Side-chain swaps in a nanobody against a Gemmiger transposase

The target is a transposase from Gemmiger, possibly just one domain of it: MKQHDYSEPGAYFITVCTKNKAHILSRIAVDLPSSVGRDALIPPRVQLLPAGKIVDDLIRRTETVYDNVTVDAYVIMPNHLHILFHIHAPGNGGGMGASRPTIHQMVRAIKTGTTRHLGHSIFQTSYYDHVIREPRDYDEIFQYIQNNPAKWPHDQFYTSDGEEHP

The starting nanobody, numbered sequentially along its chain like the target: QVQLQESGGGLVQAGGSLRLSCAASGSGASLLLVGWYRQAPGKQRELVAVIYGEETKYADSVKGRFTISRDNAKNTVYLQMDSLRPEDTAVYYCNAITSKNVGTNYWGQGTQVTVSS

Predicted structure:
């Protein structure tokens, strides 16, 4: 049985969680002052906290560091983040001297960069990864990421304890 | 990143019409949800209309008079404002959420609409 090569072209779903599920990355804001009643049409906002802003910058930097990688979607939740990475096959006129990173290398760069900016680590040592092999799987994961803020109270990572520490 | 530019505001008499445009430029990320907001002097900014996919929603104060629509080929969202009233006087802003960085909003700089009696 062969191990997957995490530098292989394809789409990858990544989840990274904070230590103790601490709500330090963002908070989910359900309201603007409004003359229109809230309903399911208007998704909640993700308001980044200082650590979340650092993480946001590092996620976006991935696309500038590696010319064969895109970040198709991501969400920074209070105590975890989801990233949909896409490693593209080399094309004509591909990157000049660009390296082919593994998913592990990219996740490590985000964690290490965050630690350097904050002066201490905030993420669990492990992370979840899922290799996306079919278009239907991609669509389901993409929709999961899009809907994550709206479904926060029912999310598997949801804890009420972290919400008590603004 | 995405930049939003509003246009189409101006001075109009009560009962008149205006069409606002919100054109998106920059990143190739698709606009997921676009809303029109307005802020009258001394008041809080309020949601007027929103479009998300093919679904639309309106504030009660504008139902039947305002229509939001989009042209994905031009990456532009419109607000058709008919039967305008003096209380519709405000700066109108568009706001967009893209599919890439979920939950992050982009705002335009606004366009003035003034409805005289």
């Amino acid at each position: 049985m062969k191990q997957h090569d995490y530098s292989e072209p394809g789409a990858y779903f990544i989840t990274v969680c904070t230590k103790n599920k601490a709500h330090i990355l963002s908070r989910i804001a359900v309201d603007l002052p409004s003359s229109v009643g809230r309903d399911a049409l208007i998704p909640p906002r993700v308001q980044l906290l200082p650590a979340g802003k650092i993480v946001d910058d590092l996620i976006r930097r991935t696309e500038t560091v590696y010319d064969n990688v895109t970040v198709d979607a991501y969400v920074i939740m209070p105590n975890h983040l989801h990233i949909l990475f896409h490693i593209h096959a080399p094309g004509n006129g591909g990157g000049m001297g660009a390296s082919r990173p593994t998913i592990h290398q990219m996740v490590r760069a985000i964690k290490t960069g965050t630690t350097r900016h904050l002066g201490h680590s905030i993420f669990q040592t492990s992370y979840y990864d899922h290799v996306i092999r079919e278009p239907r799987d991609y669509d389901e994961i993409f929709q999961y990421i899009q809907n994550n803020p709206a479904k926060w109270p029912h999310d598997q990572f949801y804890t009420s304890d972290g919400e008590e520490h603004p | 990143q995405v930049q939003l530019q509003e246009s189409g505001g101006g001075l109009v008499q009560a009962g008149g019409s205006l069409r606002l445009s919100c054109a998106a430029s920059g990143s190739g990320a698709s606009l997921l949800l676009v809303g029109w907001y307005r802020q009258a002097p001394g008041k809080q900014r309020e949601l007027v209309a929103v479009i998300y996919g093919e679904e639309t929603k309106y504030a009660d104060s504008v139902k039947g008079r305002f229509t939001i629509s989009r042209d994905n080929a031009k990456n532009t969202v419109y607000l058709q404002m008919d039967s305008l009233r003096p209380e519709d006087t405000a700066v109108y802003y568009c706001n967009a959420i893209t599919s890439k960085n979920v939950g992050t909003n982009y705002w335009g700089q606004g366009t003035q609409v003034t409805v005289s009696s």

Every structure and outcome here comes from a computer prediction of the interface, and none from a lab measurement.

Would Lys57Asn/Lys100Arg likely compromise the nanobody's hold on the target? Yes, the predicted hold weakens. In the starting design, Lys57 in CDR2 forms a salt bridge with the target's Asp39, and Lys100 in CDR3 forms one with its Glu63. Asparagine gives up a charge, while arginine keeps one in a bulkier shape. The variant has no reliable pose, and either swap could be responsible.

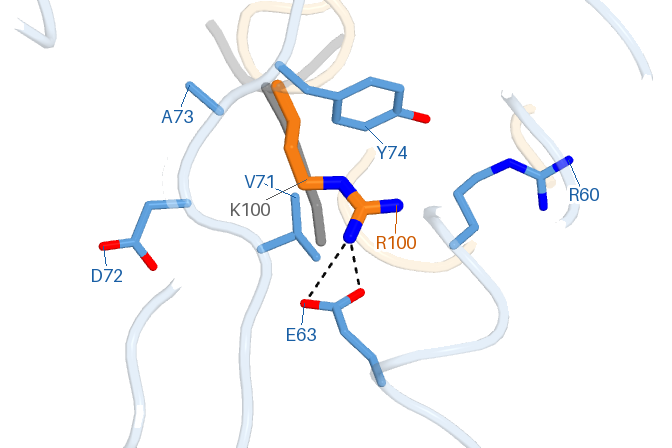
Lys100Arg near the target's Glu63, Val71 and Tyr74, with the old side chain in gray, the new one in orange and target residues in blue. Each close-up shows one of several predicted models, with close polar atoms joined by dashes; some don't hold up in repeat predictions, and the text doesn't count them.

Would ordering Ser99Leu give me a better binder than I have now? No, a worse one is predicted. Ser99 in CDR3 hydrogen bonds to the target's Gln146 through its backbone. Leucine has the same backbone atoms, yet the complex can no longer be placed with confidence. Perhaps the larger, greasy side chain disturbs the loop.

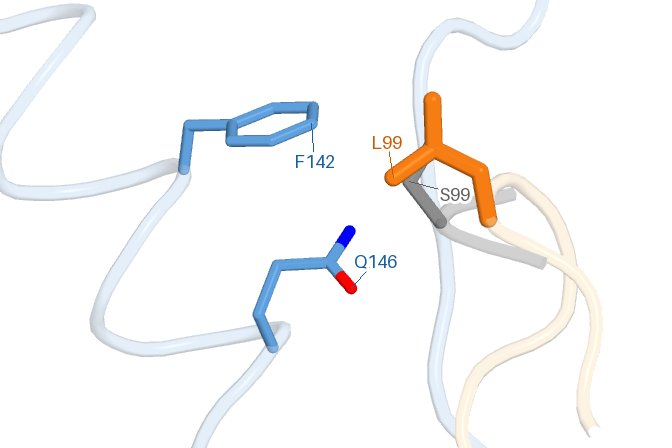
Ser99Leu beside the target's Phe142 and Gln146.

What is the predicted binding consequence of Leu33Phe? Improvement. This CDR1 position rests on the target's Ile42 and Pro43 both before and after the swap, and an aromatic ring probably covers that nonpolar patch more fully. The nanobody's Ala59 also comes to lie against the target's Ser35. Phe33 is carried forward.

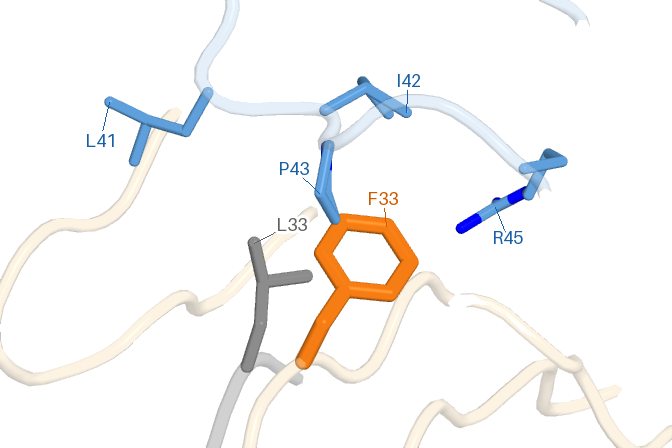
Leu33Phe with the target's Leu41, Ile42, Pro43 and Arg45.

Is Tyr58Val likely to loosen the nanobody's grip? Unlikely; the grip would probably tighten. Position 58 in CDR2 only grazes the target's Val36, whether it holds tyrosine or valine, so the contacts don't explain the gain. Val58 joins Phe33 in the best design so far.

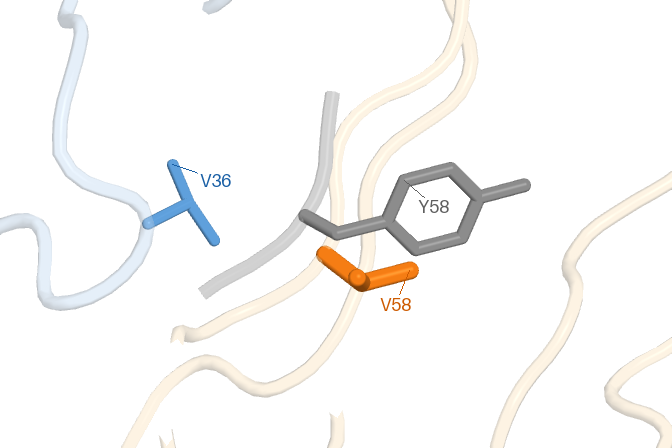
Tyr58Val near the target's Val36.

Would I get a better binder by ordering Val102Ile? No, it is expected to be worse. Val102 in CDR3 pairs its backbone with the target's Tyr74 and nestles against its Val75, Ile145, Gln146 and Pro149. Isoleucine keeps all of this, but its neighbors shift: the nanobody's Ser99 loses its bond to the target's Gln146, Lys100 leaves the target's Val71, and Ile97 moves from the target's Arg45 to Pro43. The extra carbon may nudge the loop in this design.

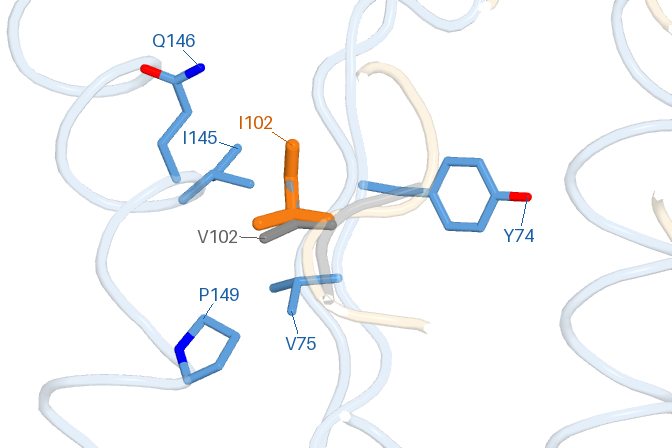
Val102Ile among the target's Tyr74, Val75, Ile145, Gln146 and Pro149.

What verdict describes the computed effect of Lys57Gln on binding? None. In the best design so far, Lys57 has drifted from its salt bridge and only brushes the target's Val36 and Ala40. Glutamine lies against the target's Ala40 and Leu41 and hydrogen bonds to the Leu41 backbone. These new contacts bring no clear advantage, so lysine stays.

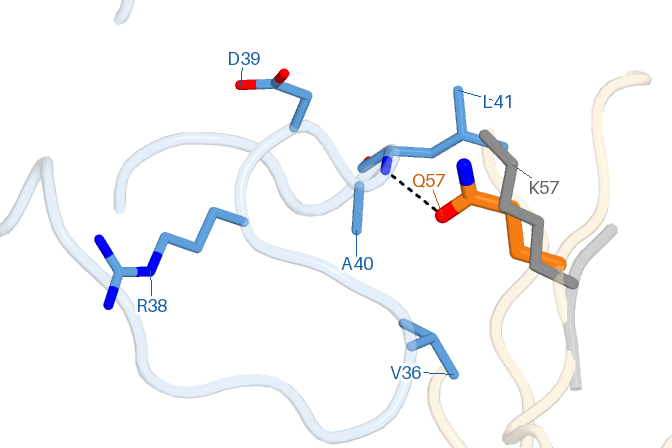
Lys57Gln along the target's Val36, Arg38, Asp39, Ala40 and Leu41.

Would Asn95Val likely weaken the hold on the target? Yes, the predicted loss is large. Asn95, at the base of CDR3, hydrogen bonds to the target's Arg45. Valine's side chain cannot accept that bond, and no dependable pose emerges. The arginine seems to need a polar partner here.

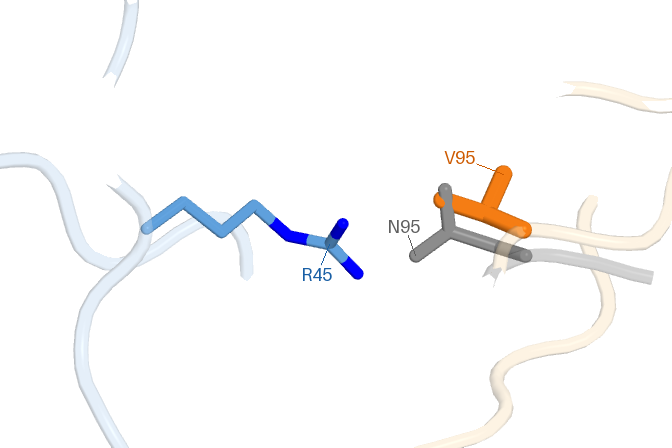
Asn95Val next to the target's Arg45.

Does ordering Asn95Arg/Asn101Arg get me a better binder? No, the prediction is a far worse one. Arg95 trades the bond with the target's Arg45 for a salt bridge to its Asp31 and a hydrogen bond to its Pro43 backbone. Further along CDR3, Asn101 hydrogen bonds to the target's Asp56 and Tyr74, whereas Arg101 forms a salt bridge with Asp56 and leans on Leu48 and Tyr74. The nanobody's Ile97 also slips from the target's Arg45 to Pro43. New salt bridges apparently cannot replace the compact asparagines' bonds, though the two swaps can't be judged separately.

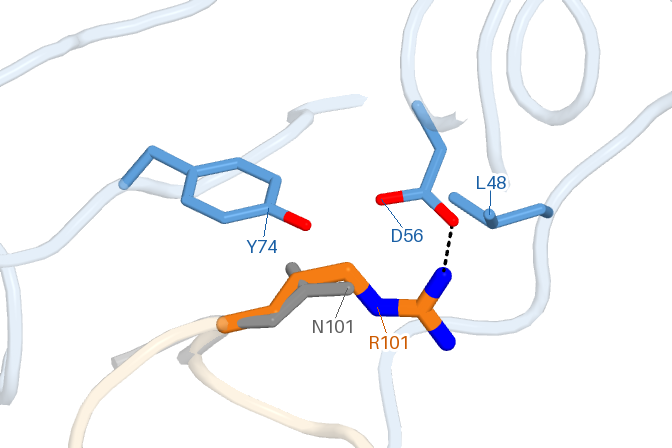
Asn101Arg with the target's Leu48, Asp56 and Tyr74.

What is Phe33Leu/Gly103Leu expected to do to binding? Decline, and steeply. The first swap removes the ring lying on the target's Leu41, Ile42 and Pro43. The second adds a side chain where CDR3 pairs backbone to backbone with the target's Val46. The variant finds no convincing pose. Since the starting design docked with Leu33, crowding at 103 is a reasonable suspect, though that swap is not tested alone.

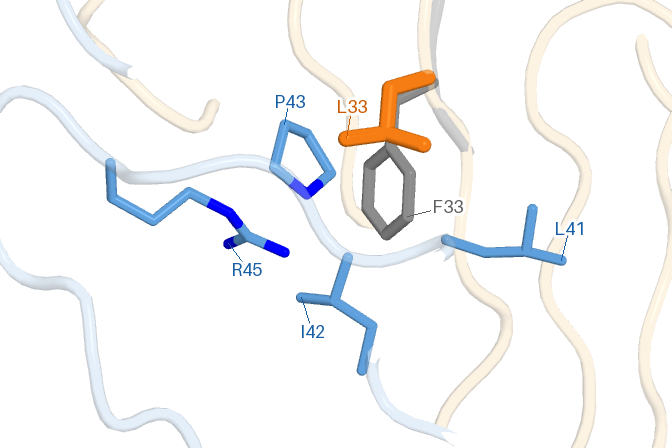
Phe33Leu by the target's Leu41, Ile42, Pro43 and Arg45, with the variant laid onto the earlier design's pose.

Would Lys57Tyr be likely to compromise the grip? Yes, the modelled grip is much weaker. Where lysine skims the target's Val36 and Ala40, tyrosine settles onto Val36. Contacts appear elsewhere too: the nanobody's Phe33 meets the target's Arg45, Thr104 meets its Leu48, and Tyr106 hydrogen bonds to its Asp56. These gains don't account for the drop. With flexible glutamine tolerated here, the rigid ring may be forcing a less favorable seating.

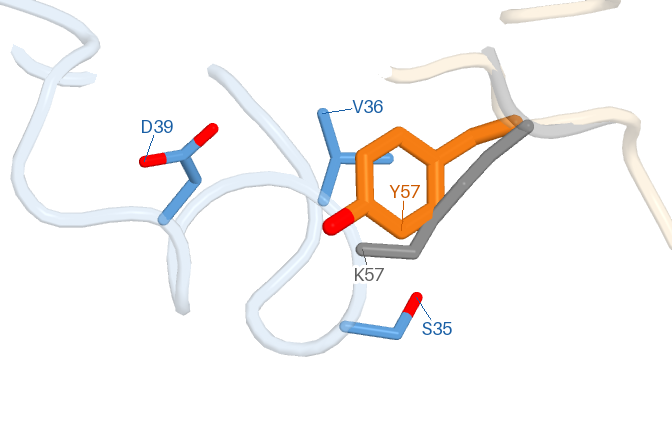
Lys57Tyr near the target's Ser35, Val36 and Asp39, with the old binder laid onto the new pose.

Would ordering Thr104Val give me a better binder? Yes, a better one is predicted. Thr104 in CDR3 hardly reaches the target's Val46 and Leu48, while valine sits firmly against both. The two side chains have nearly the same shape, but valine has a methyl in place of the hydroxyl, which likely suits these greasy neighbors. Val104 is kept.

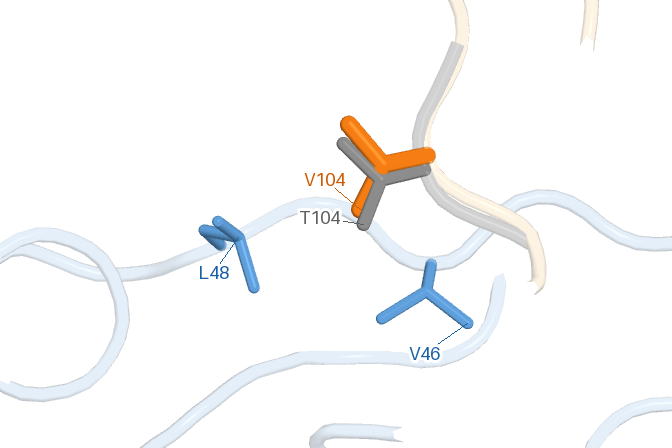
Thr104Val beside the target's Val46 and Leu48.

What is the prediction for binding with Ser99Glu/Val102Ile? Decline, by a wide margin. Glu99 loses serine's backbone bond to the target's Gln146 and finds no lasting partner. Ile102 keeps the backbone pairing with the target's Tyr74 and most of valine's packing, but no longer leans on Tyr74 itself. The nanobody's Val50 gains contact with the target's Ile42. Both swaps may contribute, as isoleucine alone and a larger residue at 99 have each fared worse already.

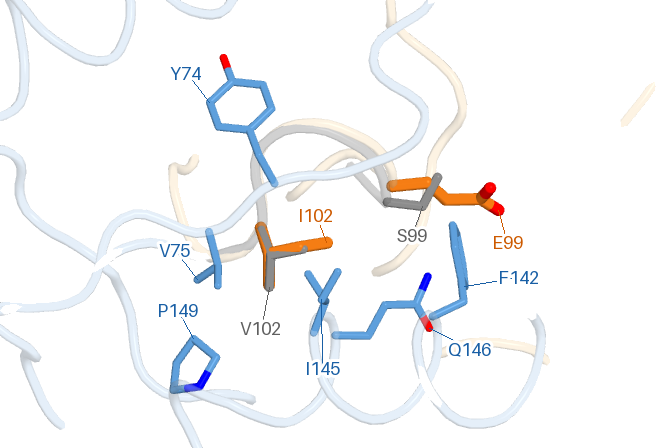
Ser99Glu/Val102Ile with the target's Tyr74, Val75, Phe142, Ile145, Gln146 and Pro149.

Is Leu32Ile likely to undermine the hold? Unlikely; the hold probably stays the same. Either isomer at this CDR1 position makes only glancing contact with the target's Gln146, so moving the branch presumably matters little. The framework's Leu47 picks up a contact with the target's Pro33, to no evident benefit. Leu32 stays.

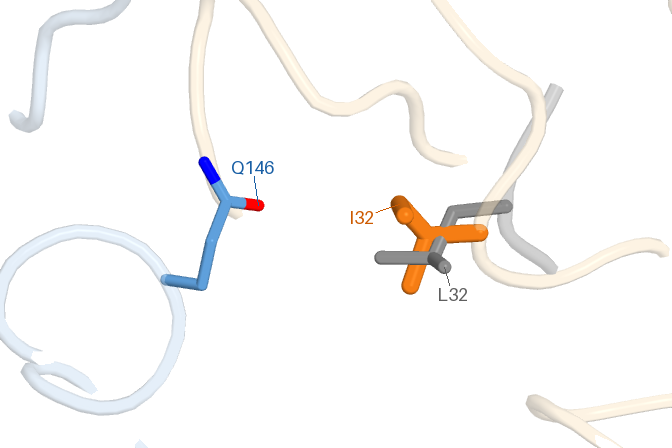
Leu32Ile near the target's Gln146.

Would Val102Ile/Asn105Asp be a better binder to order? Yes, it is expected to be better. Ile102 retains all of valine's contacts. In CDR3, Asn105 rests against the target's Arg45, and aspartate keeps that contact while adding a salt bridge. The nanobody's Leu32 now presses on the target's Gln146 and Ile97 on its Pro43, although Ser99 loses its bond to Gln146. The charge pairing is an appealing explanation, but Asp105 is never tested alone, and isoleucine may behave differently with Val104 present. Both swaps go into the best design so far.

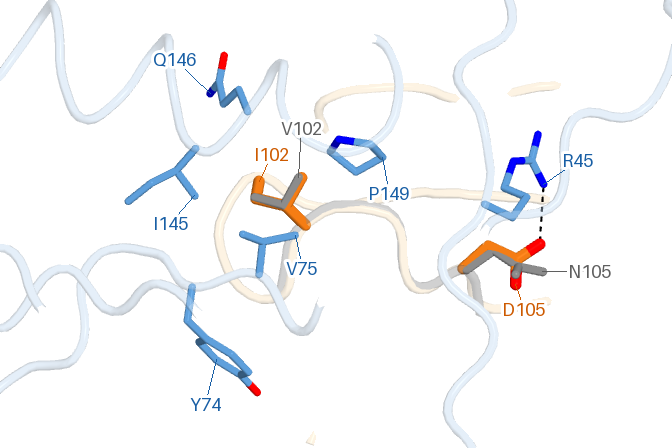
Val102Ile/Asn105Asp with the target's Arg45, Tyr74, Val75, Ile145, Gln146 and Pro149.

How is binding predicted to respond to Ile97Pro/Gly103Arg? Decline, and sharply. Ile97 in CDR3 lies across the target's Pro43 and Arg45, and Gly103 pairs with the backbone of its Val46. Proline constrains the backbone, while arginine adds bulk where the chains run close together. Either could explain why the variant has no trustworthy pose.

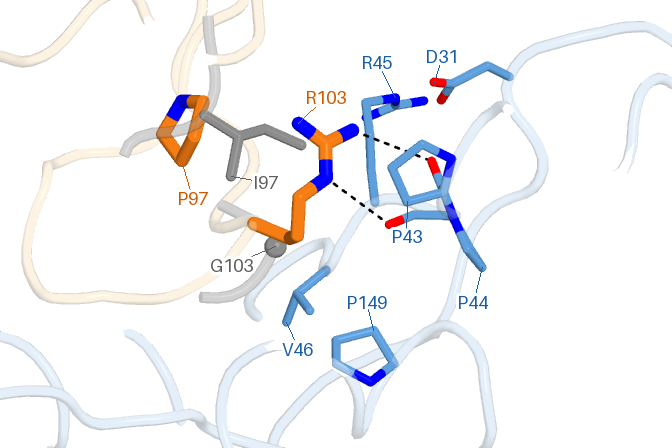
Ile97Pro/Gly103Arg near the target's Asp31, Pro43, Pro44, Arg45, Val46 and Pro149.

Would Phe33Glu likely loosen the nanobody's hold? Yes, the computed hold is far weaker. Glutamate forms salt bridges with the target's Arg38 and Arg45 and still touches its Ile42, but leaves Pro43. Packing is lost elsewhere as well: the nanobody's Glu55 leaves the target's Leu41, Ile97 its Pro43, and Lys100 its Val71. The nanobody's Tyr37 does gain contact with the target's Pro33. Despite the nearby arginines, covering the nonpolar patch appears to matter more than pairing charges.

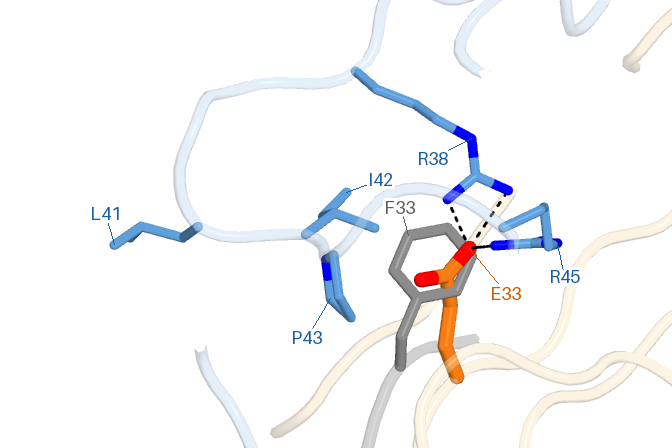
Phe33Glu among the target's Arg38, Leu41, Ile42, Pro43 and Arg45.

Would ordering Phe33Tyr/Val58Ala improve on the binder I have? No, an equivalent binder is predicted. Tyrosine keeps a ring on the target's Pro43 but loses the contact with Ile42. Alanine, like valine, only skims the target's Val36. Both swaps may be tolerated, or their effects may cancel. Phe33 and Val58 remain.

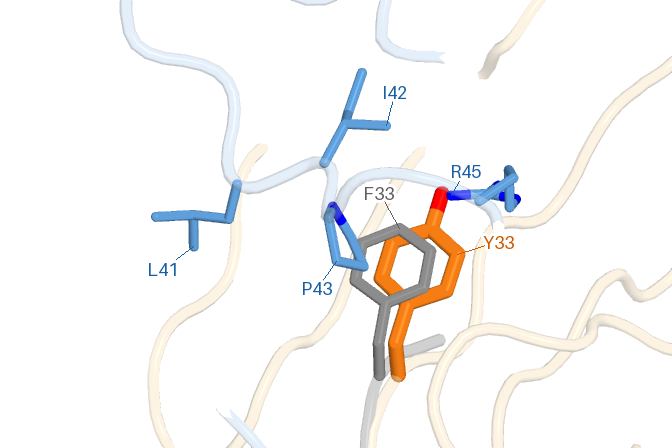
Phe33Tyr with the target's Leu41, Ile42, Pro43 and Arg45.

Which word sums up the expected binding consequence of Asn95Gly/Asn101Ser? Decline, and a large one. Glycine has no side chain to bond with the target's Arg45, and serine may be too short to span its Asp56 and Tyr74 as Asn101 does. The prediction settles on no firm pose. Shrinking this pair of asparagines is penalized much as enlarging them is, though again the individual effects are unknown.

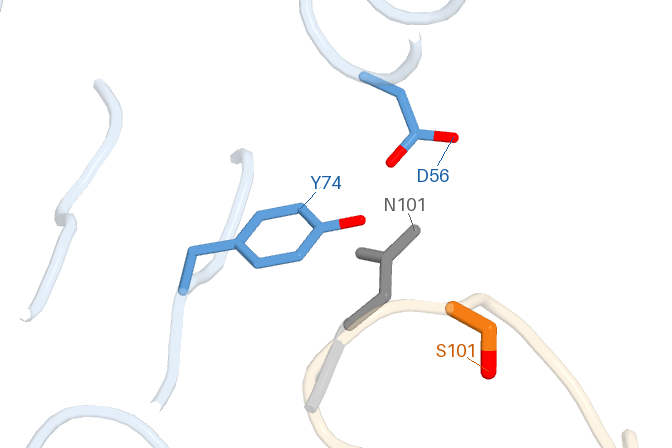
Asn101Ser beside the target's Asp56 and Tyr74.

The best design overall carries Leu33Phe/Tyr58Val/Val102Ile/Thr104Val/Asn105Asp. It has a confidently modelled interface and is predicted to bind far better than the starting nanobody.

Its sequence is: QVQLQESGGGLVQAGGSLRLSCAASGSGASLLFVGWYRQAPGKQRELVAVIYGEETKVADSVKGRFTISRDNAKNTVYLQMDSLRPEDTAVYYCNAITSKNIGVDYWGQGTQVTVSS

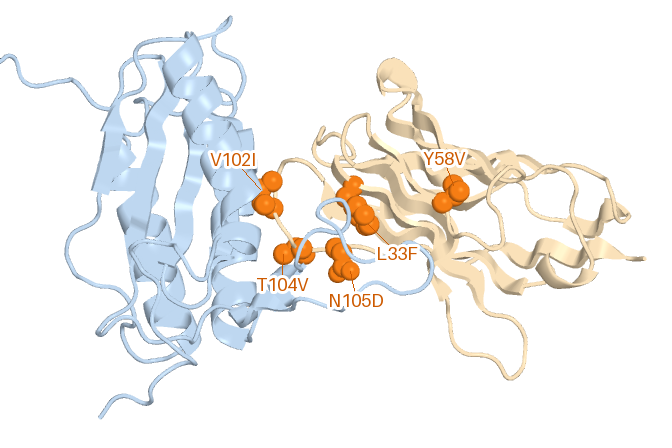
The whole final complex, with the target in pale blue, the nanobody in pale orange and the side chains that differ from the start as orange spheres.

Against this target, the predictions favor a CDR3 that pairs its backbone with the target's Tyr74, through positions 100 and 102, and with its Val46, through Gly103. They favor branched, nonpolar side chains alongside: valine at 104 for the target's Val46 and Leu48, and valine or isoleucine at 102 for the pocket around its Val75, Ile145 and Pro149. Isoleucine comes out ahead only in the company of Val104 and Asp105.

The favored polar contacts are specific. The target's Arg45 takes a hydrogen bond from Asn95 and a salt bridge from Asp105, with Ile97 packed beside it. Asn101 links the target's Asp56 and Tyr74, and Lys100 pairs with its Glu63. Over the target loop from Leu41 to Pro43, the predictions favor an aromatic ring at 33, supported by the nanobody's Leu47, Val50, Tyr52 and Glu55. Position 57 accepts glutamine or lysine, which regains its salt bridge to the target's Asp39 in the final design, and 58 does better with valine than tyrosine.

The predictions argue against a negative charge at 33, tyrosine at 57, a larger residue at 99 and replacing Asn95. Changing Asn101 or Gly103, or putting proline at 97, also looks risky, though these are seen only in paired swaps. A new salt bridge is no guarantee of a predicted gain when it displaces existing packing or hydrogen bonds.